# Fitting two helices to prolines, backbone and arginines

A binder for this site on an RNA-binding protein from Alphaproteobacteria has to handle two kinds of chemistry. Strands and loops present prolines, valines and a leucine, with acidic residues nearby, while a helical stretch presents arginines. The problem is to cover the greasy surface without leaving polar groups stranded, cut off from water and lacking a partner.

The target sequence: MRMCGVTRERYPQGALLRFVKGPDGVLVEDVSGRLPGHGVYVVPTVDDIGRLLKKNASAADLETVIRRCGVALSRRFLEGLGLARRAGVIRRGLRELEGLLDAGERPFLIVATDVAANTRQKLEGLLHRYRVDGWVEMLDSETLGAACGWSQTVILAVNDPGLVQRLKSDAARWRMFHHPEQGMPVGS

The starting design, a 63-residue minibinder: MVAFSDLNPEEKRELLYYVRFFGAQYAQYSGGGDSIAAQEVVERAIAVIESIERRVERRLRRR

Folding the sequences together gives this model.
Amino acid sequence: MRMCGVTRERYPQGALLRFVKGPDGVLVEDVSGRLPGHGVYVVPTVDDIGRLLKKNASAADLETVIRRCGVALSRRFLEGLGLARRAGVIRRGLRELEGLLDAGERPFLIVATDVAANTRQKLEGLLHRYRVDGWVEMLDSETLGAACGWSQTVILAVNDPGLVQRLKSDAARWRMFHHPEQGMPVGS
Amino acid sequence: MVAFSDLNPEEKRELLYYVRFFGAQYAQYSGGGDSIAAQEVVERAIAVIESIERRVERRLRRR
């Protein structure tokens, strides 16, 4: 658990976005946690990022920071998918998913935002049969597929615990940034 | 022009911190194809490094 520097409430650290004051005194977003220096953490909504910049008297332009955050959060998640692909721990589509579930595995599921209604219904039926509680819906099928070196891909399943922990954290921040009205994601 | 050997230990530590910071920031943007943000980092890095050089030059000239 770590404190948000704006709301003063505690959240899982993976749900927060780190900012670091750079050499020129300007706050810089740190999606991967690699920037050196003392970090402050914030719930990654547009409103809370703006409040953090004002509270710290940063000269950073909000629209510029927000644009960078959006790109960086999506990219961070996609890099995690690429790692899963290279490690051989990612599967695609309903057929492969059913095979994993039938073998007793419970993978982390990502579903494209442009999934067709018929495919969504089939997925929901499959998950109900195996008592799986849900999935993360984010990014379109072209973007998800490309991250794995594939064509359009609407359903991805990842079954490596270490990569799943990273992917869940990155997805939670992405969701808070793009869909703050839905609140903090379950399983953060 | 200021050579690296002209820097004192504190100035060398400061330069190493800047290189690490801007390098990591650059990687965050270039890895995602954000060329605008990556170029902004380059411009800021140059300006900050030039500031160090001017400070070192003033220190050396006081002697």
């Amino acid at each position: 658990m770590r404190m948000c520097g704006v709301t003063r409430e505690r959240y899982p650290q993976g749900a927060l976005l780190r900012f670091v004051k750079g050499p020129d005194g300007v706050l810089v977003e740190d999606v991967s946690g690699r920037l050196p220096g003392h970090g402050v953490y914030v719930v990654p909504t547009v409103d809370d990022i703006g409040r953090l910049l004002k509270k710290n008297a940063s000269a950073a332009d909000l629209e510029t920071v927000i644009r960078r955050c959006g790109v960086a959060l999506s990219r961070r998640f996609l890099e995690g998918l690429g790692l899963a692909r290279r490690a051989g721990v990612i599967r695609r589509g309903l057929r492969e998913l059913e095979g994993l579930l039938d073998a007793g595995e419970r993978p982390f599921l990502i579903v494209a935002t442009d999934v067709a209604a018929n495919t969504r219904q089939k997925l929901e039926g499959l998950l109900h049969r195996y008592r799986v509680d849900g999935w993360v819906e984010m990014l379109d099928s072209e973007t998800l597929g490309a991250a794995c070196g594939w064509s359009q891909t609407v359903i991805l399943a990842v079954n490596d615990p270490g990569l799943v922990q990273r992917l869940k954290s990155d997805a939670a921040r992405w969701r808070m940034f793009h869909h703050p009205e839905q609140g903090m994601p379950v399983g953060s | 022009m200021v050579a690296f050997s002209d820097l004192n230990p504190e100035e060398k530590r400061e330069l190493l911190y800047y290189v690490r910071f801007f390098g990591a920031q650059y990687a965050q943007y270039s890895g995602g194809g954000d060329s605008i943000a990556a170029q902004e980092v380059v411009e800021r890095a140059i300006a900050v490094i030039e500031s160090i050089e001017r400070r070192v030059e003033r220190r050396l000239r006081r002697r």

The structures and binding effects described here all come from a prediction model, and none from a lab experiment. Each mutant is built on the running best and compared with it.

## The hydrophobic patch and its acidic rim

The first mutant, F21Y, is predicted to bind much more weakly. In the starting design, F21 on the binder's first helix nestles among the target's V20, K21, G22, P23, V28, L35 and P36. With tyrosine there, the model finds no reliable placement for the binder. The only addition is a hydroxyl, which probably lacks either room or a hydrogen-bonding partner in this largely nonpolar spot.

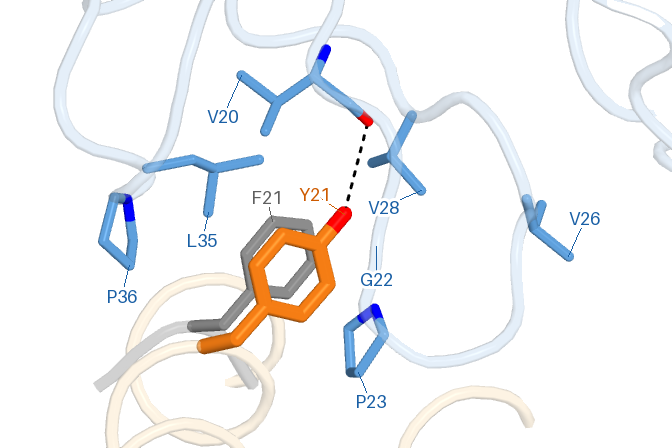
F21Y, with the old side chain in gray, the new one in orange, and target residues including V20, P23, V28 and L35 in blue. Dashes in these pictures mark polar contacts in a single prediction; the text counts only contacts that most of the models share.

Pairing F21Y with Q25F also leaves predicted affinity far lower. The binder's Q25, one helical turn along, normally rests against target V28. A phenylalanine could in principle suit that valine, but the binding mode is again uncertain. Since F21Y does this alone, we learn only that Q25F fails to rescue it.

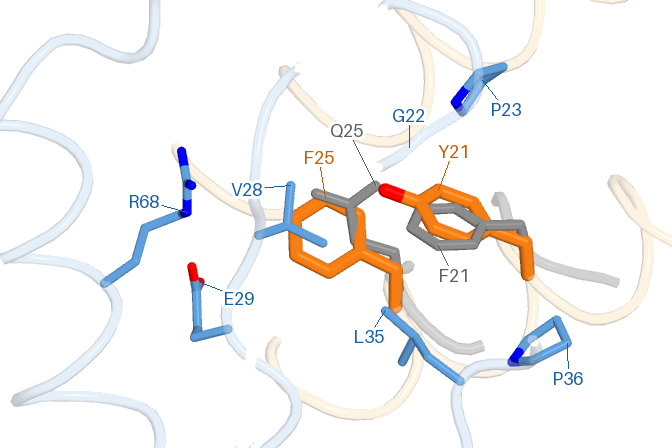
F21Y and Q25F, shown with target P23, V28, E29 and L35.

With R44Y, predicted binding is essentially unchanged. R44, on the binder's second helix, forms a salt bridge with target D24. Tyrosine lies against that aspartate instead, hydrogen bonding to its side chain and backbone. Elsewhere, a few contacts appear, while the bridge from binder E40 to target R68 disappears. The gains and losses seem to cancel, and arginine stays.

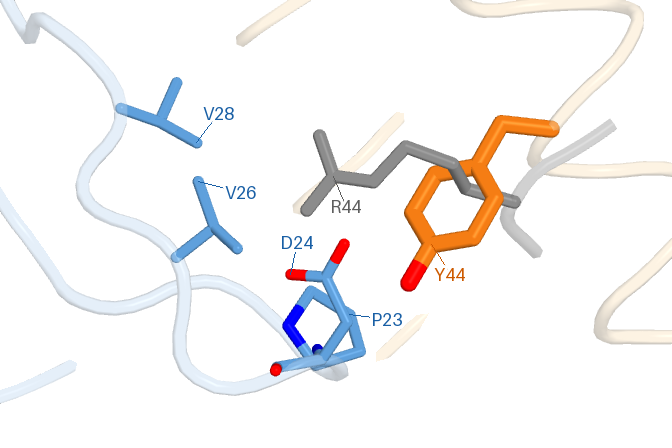
R44Y, shown with target P23, D24, V26 and V28.

F21V is predicted to weaken binding. Of the patch that phenylalanine covers, valine reaches only target P23. Nearby binder residues pick up contacts with target D24, L35 and P36, apparently too little to compensate. Valine is nonpolar but short, so size seems to matter here as well as greasiness.

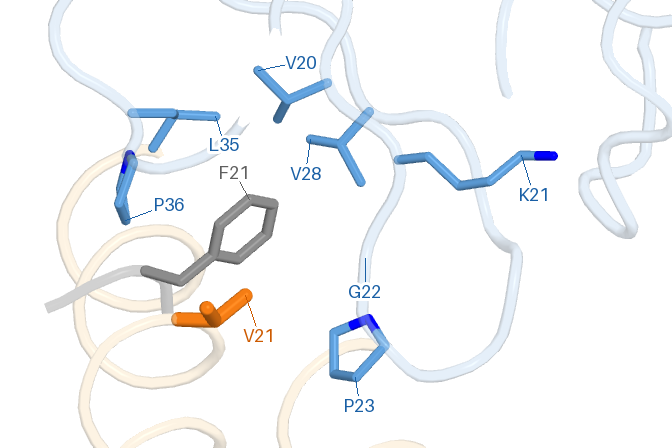
F21V, shown with target V20, G22, P23, V28, L35 and P36.

The combination of F21Y and E40L underperforms badly in silico. Leucine cannot form the salt bridge that binder E40 makes with target R68, and no convincing complex emerges. The tyrosine is enough to account for that, so the effect of E40L itself remains unknown.

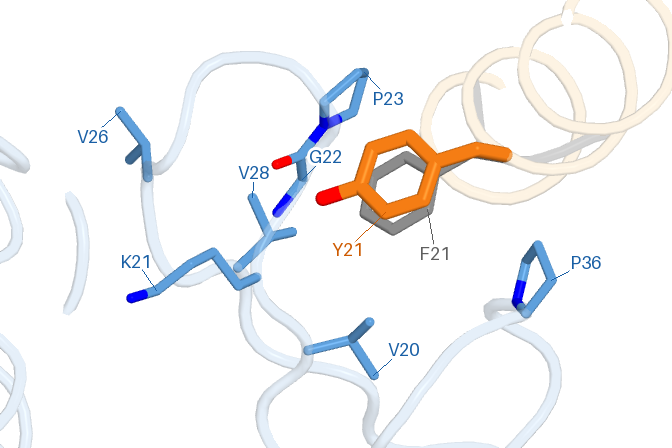
The F21Y change in this mutant, shown with target V20, P23, V28 and P36.

## Around the edges of the patch

Y17F together with Q28R is predicted to bind far more weakly. The binder's Y17 lies against target P23 and P36, and its Q28 hydrogen bonds to the backbone of target E29 and V31. The model cannot place the mutant with any certainty. Phenylalanine keeps the ring, whereas arginine brings extra length and a positive charge to an arginine-rich site. That makes Q28R a plausible culprit, though neither change is tested alone.

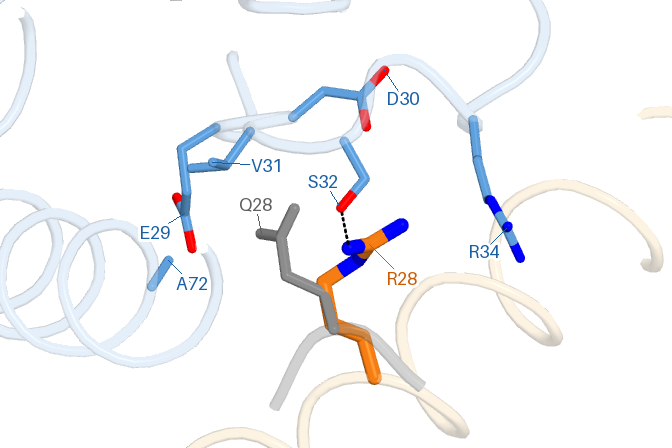
The Q28R change, shown with target E29, D30, V31 and R34.

E40D leaves predicted affinity about where it was. Aspartate keeps the charge but is one carbon shorter, and the binder's salt bridge to target R68 gives way to no lasting contact. This suggests the bridge contributes little, as is common for ion pairs exposed to water. The running best keeps E40.

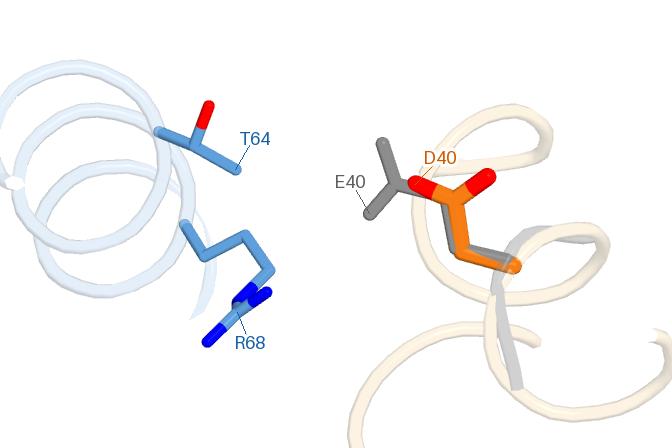
E40D, shown with target T64 and R68.

Predicted binding is also about the same for Y18F plus R20F. On the binder's first helix, F18 meets target P23 just as tyrosine does, while F20 loses the arginine's contact with target P36. Binder V48 now touches target D24, but F21 slips off target K21 and Q28 loses its bond to the V31 backbone. Neither change is kept.

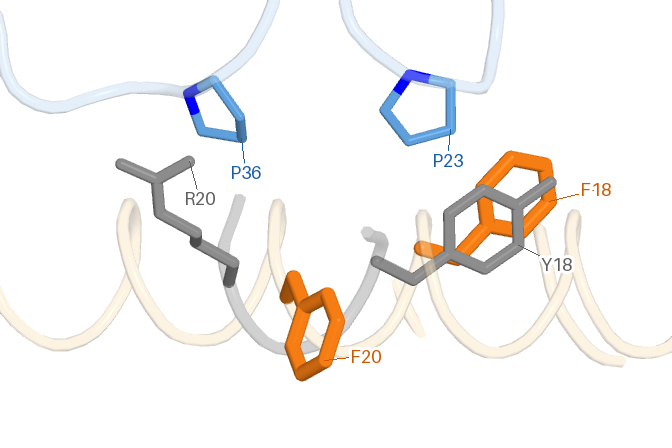
Y18F and R20F, shown with target P23 and P36.

Y18I is predicted to bind more tightly, and it becomes the running best. Isoleucine retains the contact with target P23, and binder V48 reaches target D24. That V48 contact also appears in the previous mutant with no net benefit, so the contacts alone do not explain the gain. A compact, branched side chain may simply fit the proline better than a ring does.

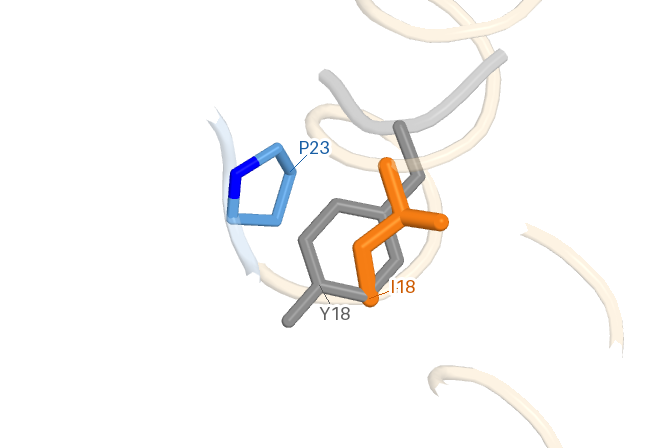
Y18I, shown with target P23.

## The arginine helix and the binder's turn

A37S is predicted to strengthen binding and is carried forward. Near the start of the binder's second helix, alanine merely rests against target R68, whereas serine hydrogen bonds to both R67 and R68. Its hydroxyl gives these arginines a partner while adding little bulk, which likely explains the improvement. The surrounding network shifts too. Binder Q28 gains a bond to target E29 and the backbone of binder G31 gains one to target R75, while the Q28 bond to target V31 and the Y29 bond to target R68 are lost.

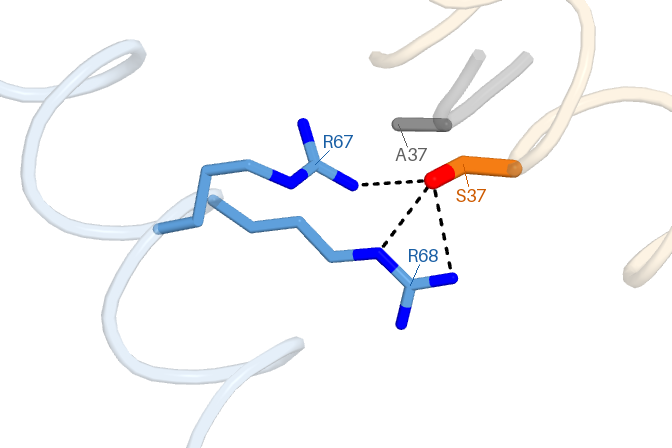
A37S, shown with target R67 and R68.

With Q28M and G32A together, predicted affinity is higher, and both join the running best. At binder position 28, hydrogen bonds to target E29 and R75 give way to methionine's nonpolar contact with target L35. At the end of the first helix, G32 only grazes target R75, while alanine sets a methyl group against it. Alanine also favors a helix more than glycine does. Either change, or both, could be responsible.

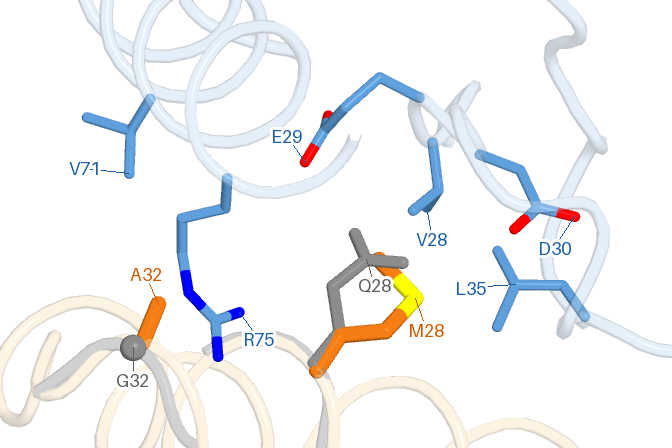
Q28M and G32A, shown with target V28, E29, L35 and R75.

## Positions with little direct contact

M1G combined with A24T is predicted to weaken binding sharply. Binder position 1 has no stable contact before or after. Binder A24 just brushes target R34, L35 and P36, and threonine keeps none of these contacts. The whole binder shifts, with I18 leaving target P23 and F21 leaving target V20 and K21, despite new contacts elsewhere. A branched side chain may be too bulky at position 24, although the two changes are not separated.

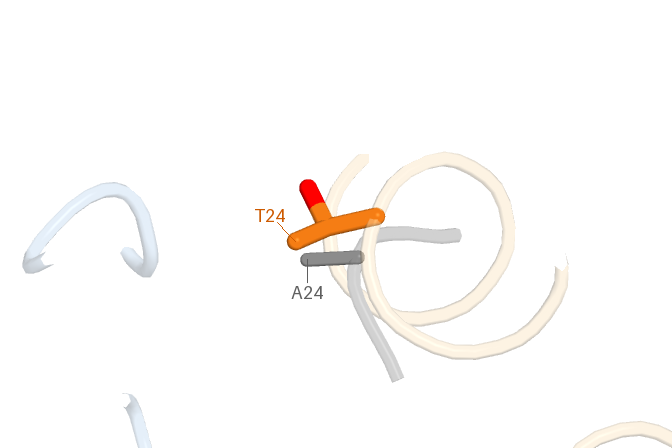
A24T, with the old binder superimposed on the new pose and no target residue near enough to draw.

V19L with E57R makes no appreciable difference to predicted binding. These binder positions, one on each helix, do not engage the target in either form, so even a charge reversal seems to pass unnoticed. The running best stays as it is.

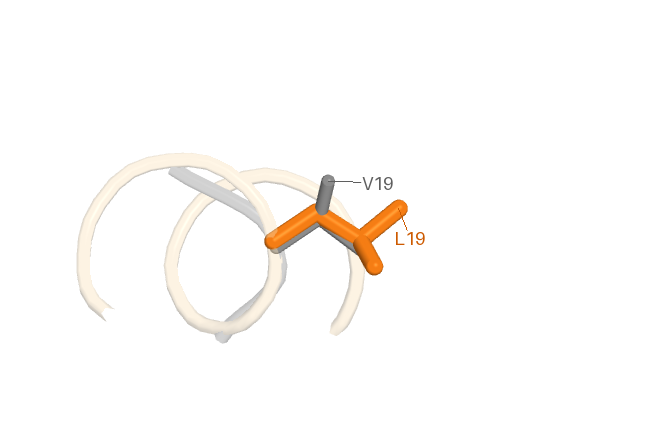
The V19L change, with no target residue close enough to show.

## Back along the arginine helix

For A32D with S37A, predicted binding is greatly reduced. The binder's D32 looks well matched to target R75, forming a salt bridge and a backbone hydrogen bond. But alanine at 37 gives up the hydrogen bonds to target R67 and R68, and binder Y29 loses some contact with target E29. Undoing the serine probably explains part of the drop, and the aspartate may carry its own cost. The new salt bridge does not make up the difference.

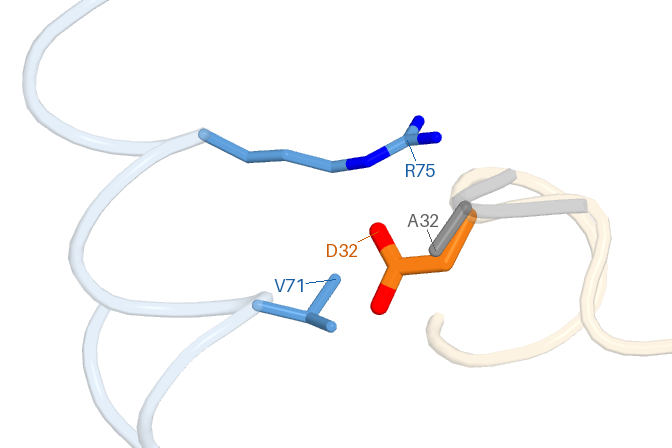
The A32D change, shown with target V71 and R75.

Y29W with S37A likewise underperforms by a wide margin in silico. The binder's Y29 hydrogen bonds to target E29 and lies against E29 and R68. Tryptophan contacts R68 and V71 but lets go of E29. The serine's hydrogen bonds vanish again, binder M28 moves from target L35 to A72, and F21 loses target K21. The larger ring may displace its neighbors, but its share of the loss cannot be separated from that of S37A.

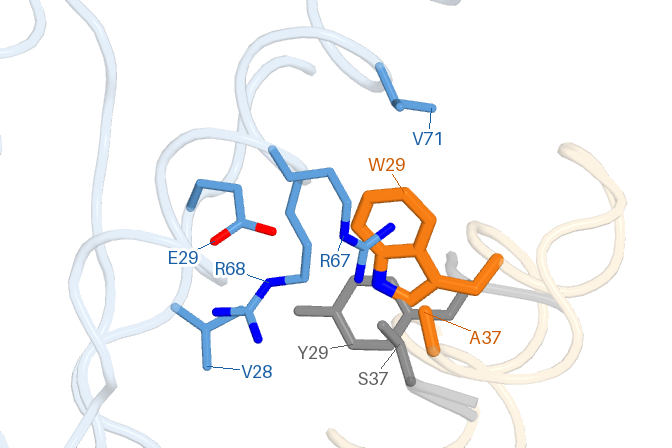
Y29W and S37A, shown with target E29, R67, R68 and V71.

## What this target wants

The best design overall carries Y18I, Q28M, G32A and A37S, and is predicted to bind much more tightly than the starting design.

Its sequence: MVAFSDLNPEEKRELLYIVRFFGAQYAMYSGAGDSISAQEVVERAIAVIESIERRVERRLRRR

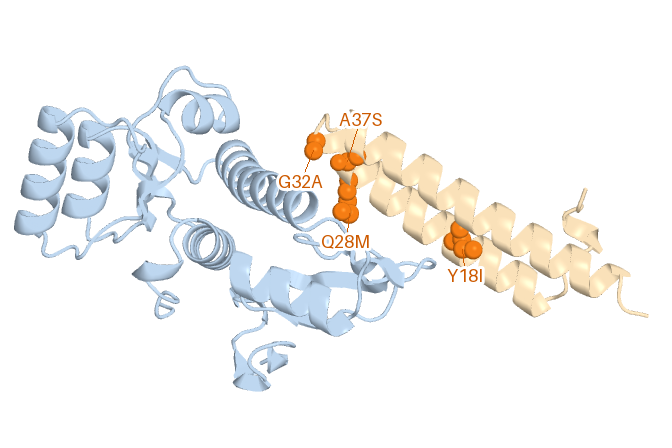
The final complex, with the target in pale blue, the binder in pale orange, and side chains that differ from the start as orange spheres.

The predictions favor a large, fully nonpolar anchor at binder position 21, where phenylalanine beats both tyrosine and valine. Around it, Y17, I18 and F22 cover target P23, with isoleucine preferred to tyrosine at 18. Methionine at 28 and alanine at 32 are favored as a pair, meeting target L35 and R75.

On the polar side, the predictions favor a small hydrogen-bonding residue, serine, at binder position 37, facing target R67 and R68. The best design also keeps Y29 bonded to target E29 and D34 paired with target R67. The salt bridges from binder E40 and R44 appear more negotiable.

The clearest things to avoid are a hydroxyl or a short side chain at 21, and losing the serine at 37. Q28R, A24T, A32D and Y29W also deserve caution, though each appears only alongside another change in a mutant predicted to bind much more weakly.